The target was the sulfurtransferase complex subunit TusC, from Archaea.

Target sequence: MMDFTERKVLILVSNKPFGKITAAEGWRAAVGMFGMDHESQLLFIGDGVYGLMKDQDIVPIRMFKSTFESFDGIISASKKSLEERNIDASEIFEEVQILEEAEVAKTLIENEVIISF

Starting nanobody, numbered sequentially along its chain: QVQLVESGGALVQPGGSLRLSCAASGFTSSINSMRWYRQAPGKEREWVAGILIREGATSYEDSVKGRFTISRDDARNTVYLQMNSLKPEDTAVYYCAAAAPPPDDPNIFELYWGQGTQVTVSS

All structures and effects described here were computed, and none was confirmed by experiment.

With Arg35Val installed in CDR1, the nanobody was predicted to be a far inferior binder. In the starting design, which served as the template, Arg35 hydrogen-bonded to the backbone of target Leu108, Ile109 and Asn111, at the end of a helix, and lay against Ile109. Valine has no side-chain donors to replace those bonds, which may explain why the variant had no reliable placement on the target.

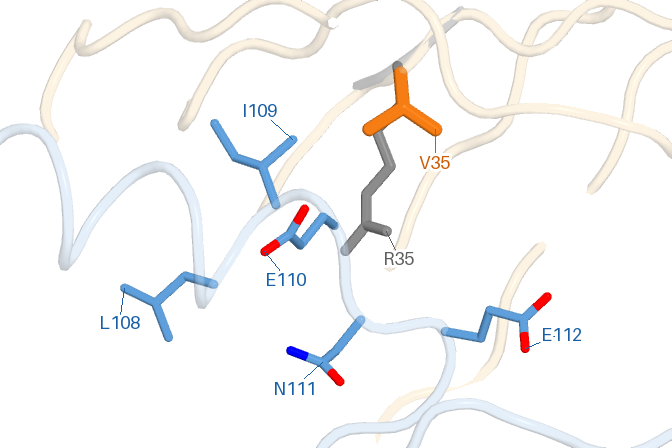
Arg35Val is overlaid on the template's pose, with the old side chain in gray, the new one in orange and target Leu108 to Glu112 in blue. Throughout, dashed lines are the polar contacts of just the one model drawn; the discussion ignores those that don't recur across predictions.

For the Gly50Trp variant, in CDR2, predicted binding deteriorated sharply. Gly50 had only grazed target Ile109, and with tryptophan no well-defined complex emerged. The large indole ring probably could not fit so close to the target helix, and glycine was retained.

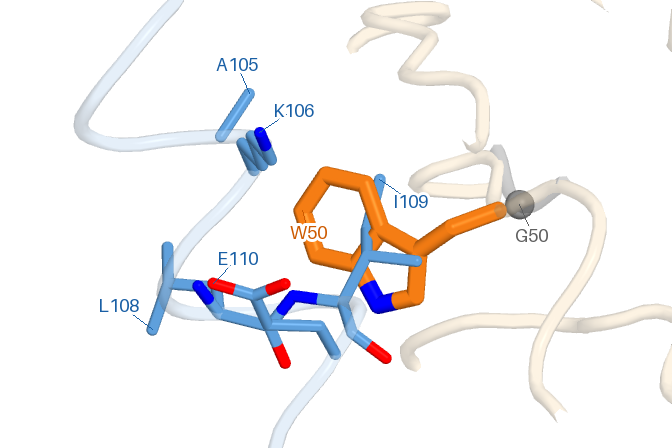
Gly50Trp is overlaid on the template's pose beside target Ala105, Lys106, Leu108, Ile109 and Glu110.

Asn107Tyr, compared with the template, was predicted to reduce affinity greatly. This CDR3 asparagine had used its backbone to hydrogen-bond with target Ser116, whereas the variant's binding position was uncertain. Tyrosine has the same backbone groups, so its bulk may have disturbed the loop shape that presented them. The substitution was dropped.

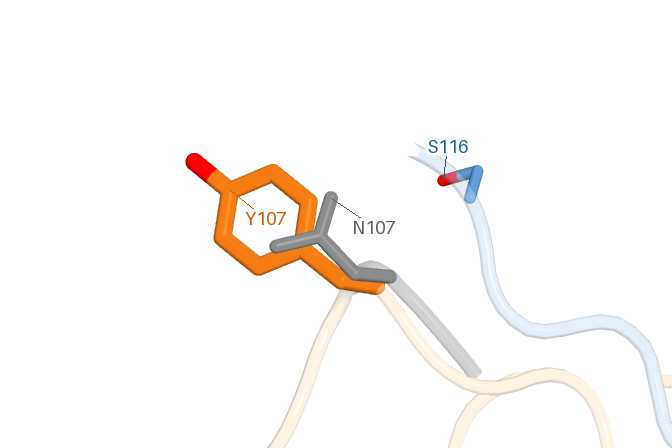
Asn107Tyr is shown with target Ser116.

Modelling of Pro101Ala indicated improved binding, and this design became the template. Neither residue at this CDR3 position kept a steady contact with the target, so the contacts did not explain the gain. Removing proline's backbone constraint may have let the loop settle more favorably.

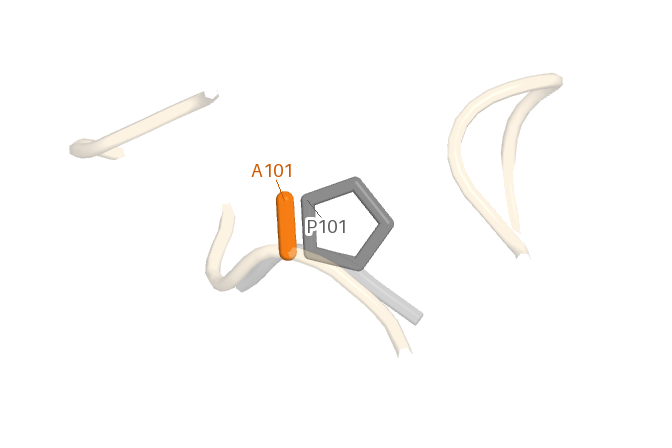
Pro101Ala is shown with no target residue near enough to be drawn.

With Glu110Pro in CDR3, the design was expected to bind far more weakly and was set aside. The binder's Glu110 had rested against Val113 in a target strand, but the variant could not be placed with confidence. Proline may have distorted this stretch, in which the neighboring binder residue Phe109 shared a backbone hydrogen bond with target Ile114.

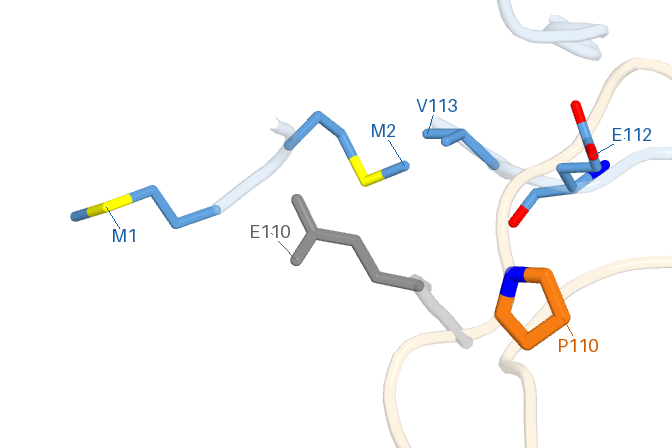
Glu110Pro is overlaid on the template's pose near target Met1, Met2, Glu112 and Val113.

For the Arg35Ile variant, computed binding fell steeply, and the template stood. No dependable complex was obtained. Isoleucine could in principle offer a nonpolar surface to target Ile109, but like valine it lacks arginine's reach and its donors for the target backbone, suggesting that hydrophobic contact was not enough here.

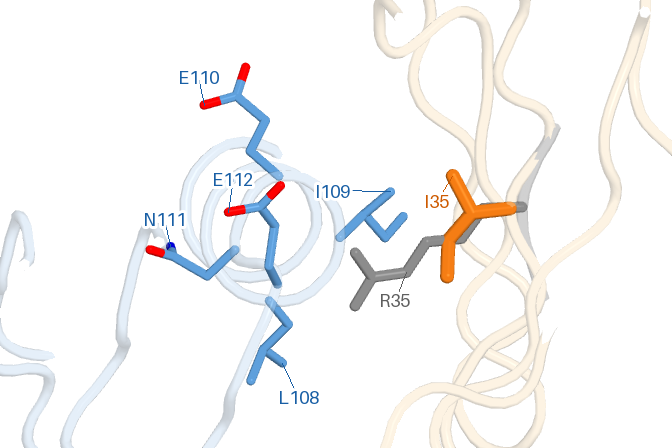
Arg35Ile is overlaid on the template's pose beside target Leu108 to Glu112.

Asn32Tyr in CDR1 and Ala57Ile in CDR2, introduced together, were predicted to lower affinity greatly. Binder Asn32 had made glancing contact with target Leu108 and Ile114, as had binder Ala57 with target Ala105 and Ile109. With both enlarged, the nanobody had no clear position on the target. Either side chain could have crowded the interface, but their effects were not separated, and neither was kept.

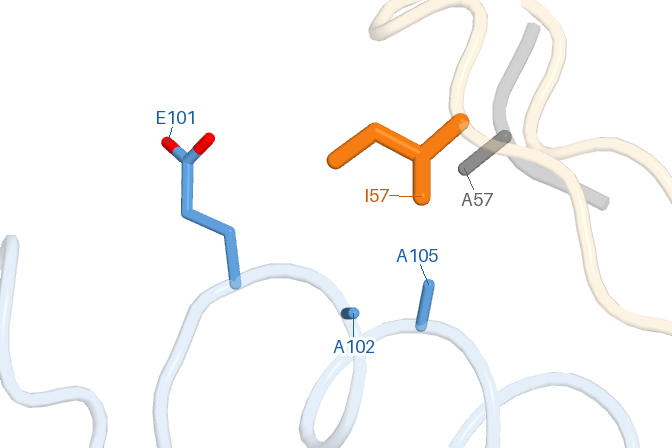
Ala57Ile is shown with target Glu101, Ala102 and Ala105.

The prediction for Thr28Ile was improved binding, and the substitution joined Pro101Ala in the template. It replaced a small polar CDR1 side chain with a larger nonpolar one. Neither engaged the target consistently, leaving the gain unexplained by contacts.

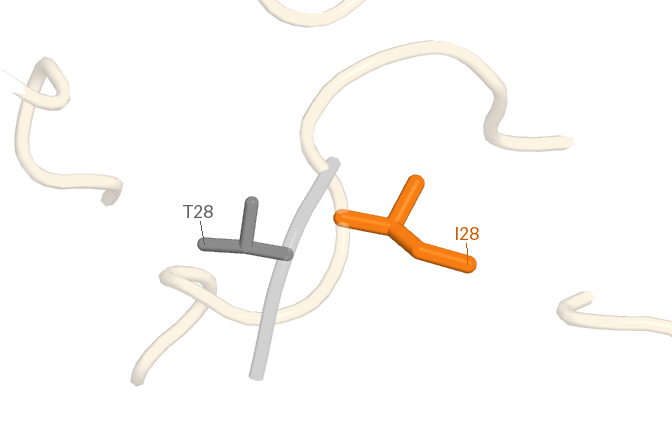
Thr28Ile is shown without target residues, none being close enough to draw.

With Ala99Leu and Pro102Leu installed in CDR3, the nanobody was predicted to be a superior binder, and both were carried forward. Ala99 had made no lasting contact, whereas Leu99 reached the hydrophobic side chain of target Ile114. Binder position 102 had no stable partner on the target before or after. The added nonpolar contact was a plausible source of the gain, although neither substitution was tested alone.

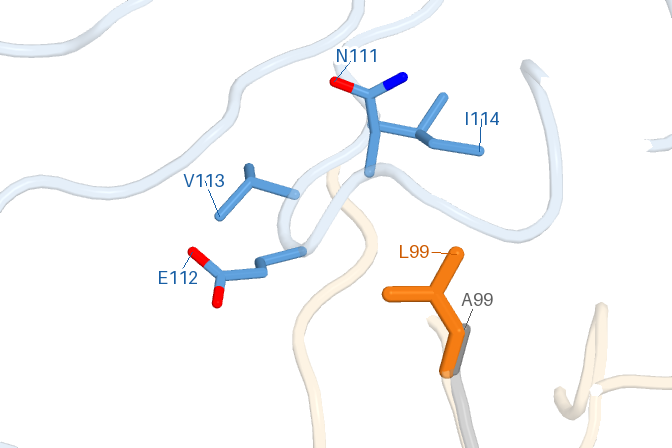
Ala99Leu is shown with target Asn111, Glu112, Val113 and Ile114.

For the Tyr112Phe variant, modelled binding persisted essentially unchanged, and the template kept its tyrosine. Neither aromatic residue at this CDR3 position was in regular contact with the target, consistent with the hydroxyl contributing little to the interface.

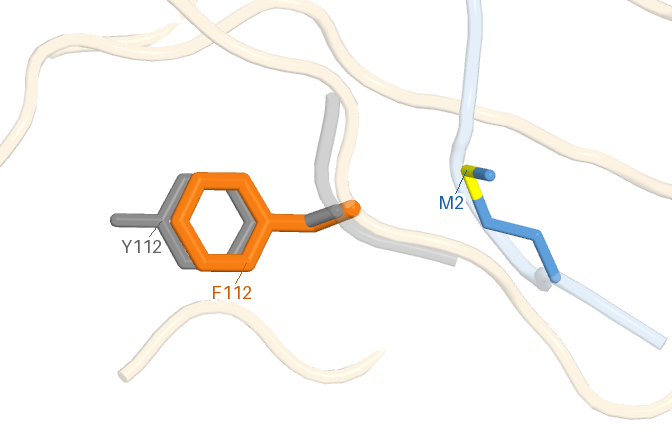
Tyr112Phe is shown with target Met2.

Leu99Phe, compared with the template, was predicted to weaken binding severely, so leucine stayed. Leu99 had touched target Ile114, while phenylalanine spread across Glu112, Val113 and Ile114. The wider contact did not itself account for the loss. One possibility was that the rigid ring strained the pairing of CDR3 with the target strand, where the smaller leucine fitted.

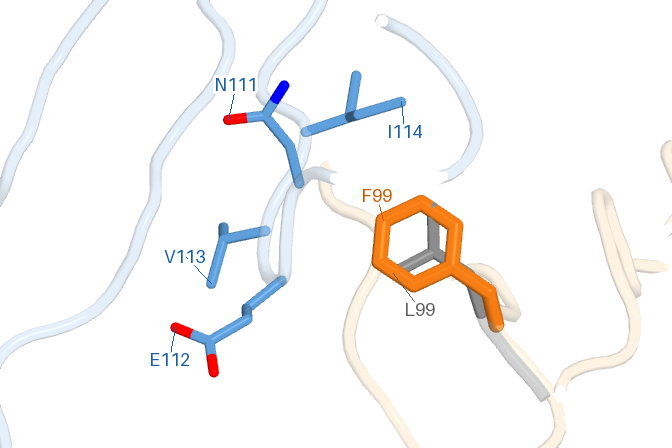
Leu99Phe is shown beside target Asn111 to Ile114.

Modelling of Arg35Asp combined with Asn107Tyr indicated greatly impaired binding, and both were discarded. In the template, binder Arg35 bonded to the end of the target helix, and binder Asn107 by now bonded to target Ser116 through its side chain as well as its backbone. The variant yielded no trustworthy complex. Aspartate's negative charge would suit backbone carbonyls poorly, but Asn107Tyr had already been damaging alone, so the aspartate's share was unknown.

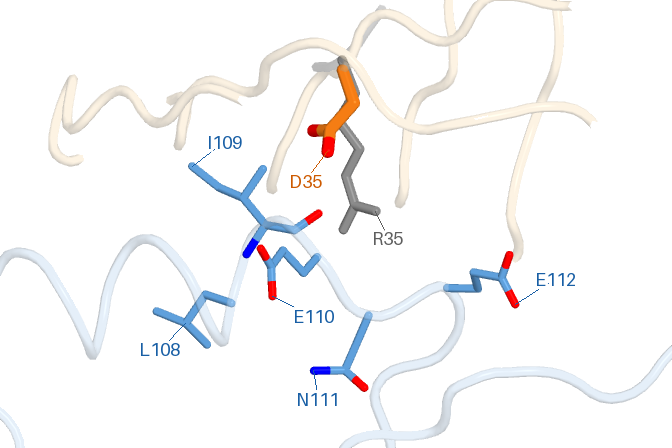
Arg35Asp is overlaid on the template's pose near target Leu108 to Glu112.

With Asn32Val in CDR1, the design was expected to be a roughly equivalent binder and was not adopted. Asn32 only brushed target Ile114 in this template, and valine made no persistent contact. That marginal interaction therefore appeared dispensable.

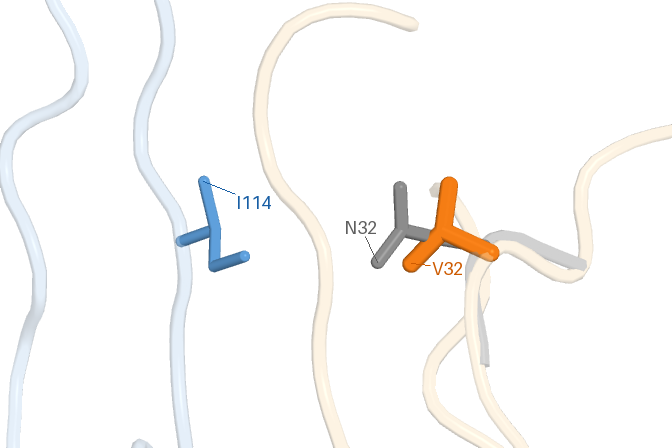
Asn32Val is shown with target Ile114.

For the Leu52Asn variant, predicted binding deteriorated greatly, and leucine was retained. This CDR2 leucine had nestled against Ala105, Leu108 and Ile109 on the target helix, whereas asparagine only skimmed Leu108 and Ile109. The two side chains are similar in size, so the loss probably came from placing a polar amide against a hydrophobic patch.

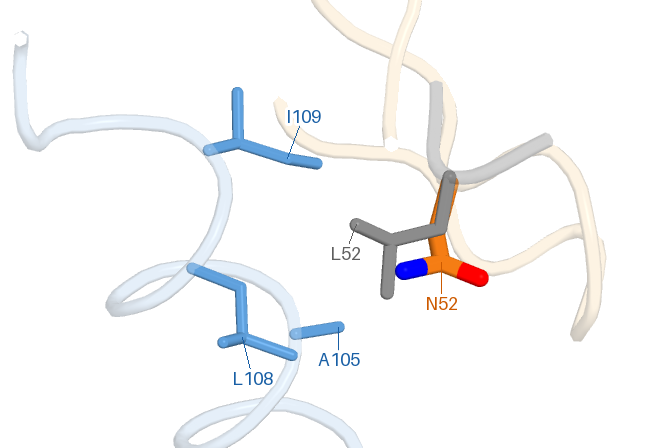
Leu52Asn is shown with target Ala105, Leu108 and Ile109.

Leu111Val in CDR3 was predicted to reduce affinity relative to the template and was not kept. Like leucine, valine lay against target Glu112, and it added a hydrogen bond between their backbones. However, the contact between binder Glu110 and target Val113 disappeared. The shorter, beta-branched side chain may have shifted this segment at a cost that the new bond did not repay.

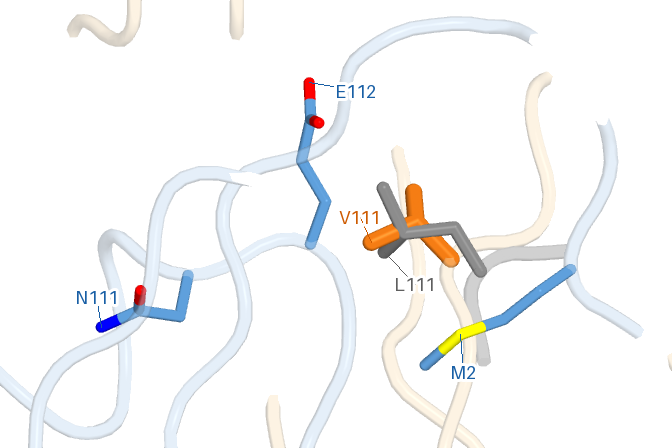
Leu111Val is shown with target Met2, Asn111 and Glu112.

The prediction for Arg35Met was severely impaired binding, leaving the template unchanged. The variant had no convincing orientation on the target. Methionine is long and flexible but has neither arginine's charge nor its hydrogen-bond donors. Together with the valine and isoleucine results, this suggested that the position depended on the guanidinium group bonding to the backbone of target Leu108, Ile109 and Asn111.

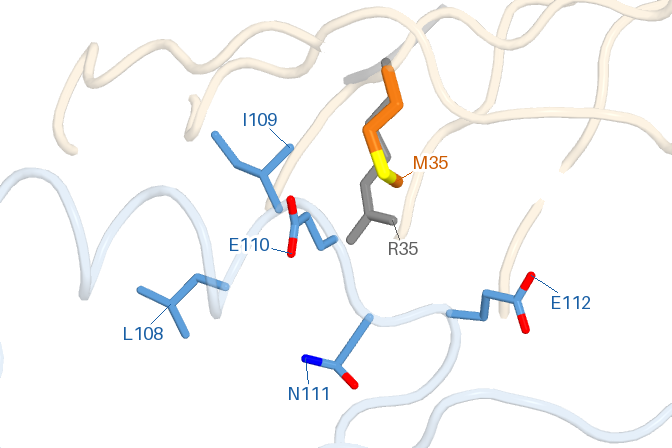
Arg35Met is overlaid on the template's pose alongside target Leu108 to Glu112.

The best design overall carried Thr28Ile, Ala99Leu, Pro101Ala and Pro102Leu. It was predicted to bind far better than the starting nanobody, and its interface was modelled with confidence.

Final sequence: QVQLVESGGALVQPGGSLRLSCAASGFISSINSMRWYRQAPGKEREWVAGILIREGATSYEDSVKGRFTISRDDARNTVYLQMNSLKPEDTAVYYCAALAALPDDPNIFELYWGQGTQVTVSS

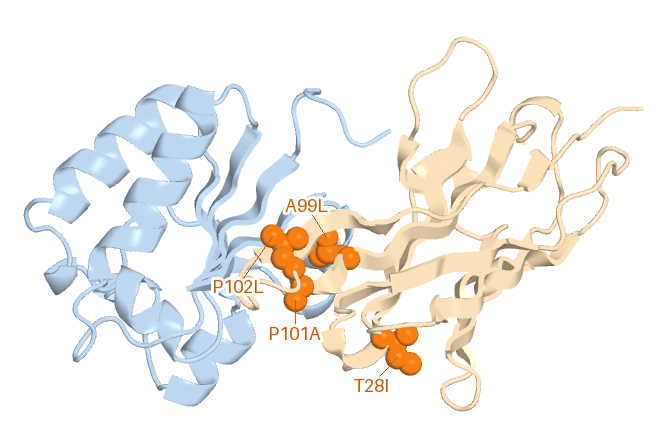
The final complex is shown with the target in pale blue, the binder in pale orange and the side chains that differ from the start as orange spheres.

Overall, the predictions favored a binder that held both the target helix around Ala105 to Glu110 and the strand from Val113 to Ser116. At the helix, they favored arginine at binder position 35 to donate hydrogen bonds to the target backbone, and a hydrophobic leucine at 52 to cover target Ala105, Leu108 and Ile109. Binder Trp47, in the framework, lay against target Ile109 and Glu110, and binder Ser59 against target Lys106, though neither was varied.

Along the strand and the loop leading into it, binder Asn107, Ile108, Phe109, Glu110 and Leu111 met target Ser116, Ile115, Ile114, Val113 and Glu112, respectively, with backbone hydrogen bonds from Asn107 and Phe109. The predictions favored leaving this CDR3 segment intact, with a medium-sized aliphatic side chain at binder position 99 against target Ile114. They also favored Ile28 and Ala101 in the binder, for reasons the contacts did not reveal, while Leu102 was assessed only alongside Leu99.

They disfavored nonpolar replacements at binder position 35, a polar amide at 52, large aromatic rings at 50, 99 or 107, proline at 110, valine at 111, and the joint enlargement of 32 and 57.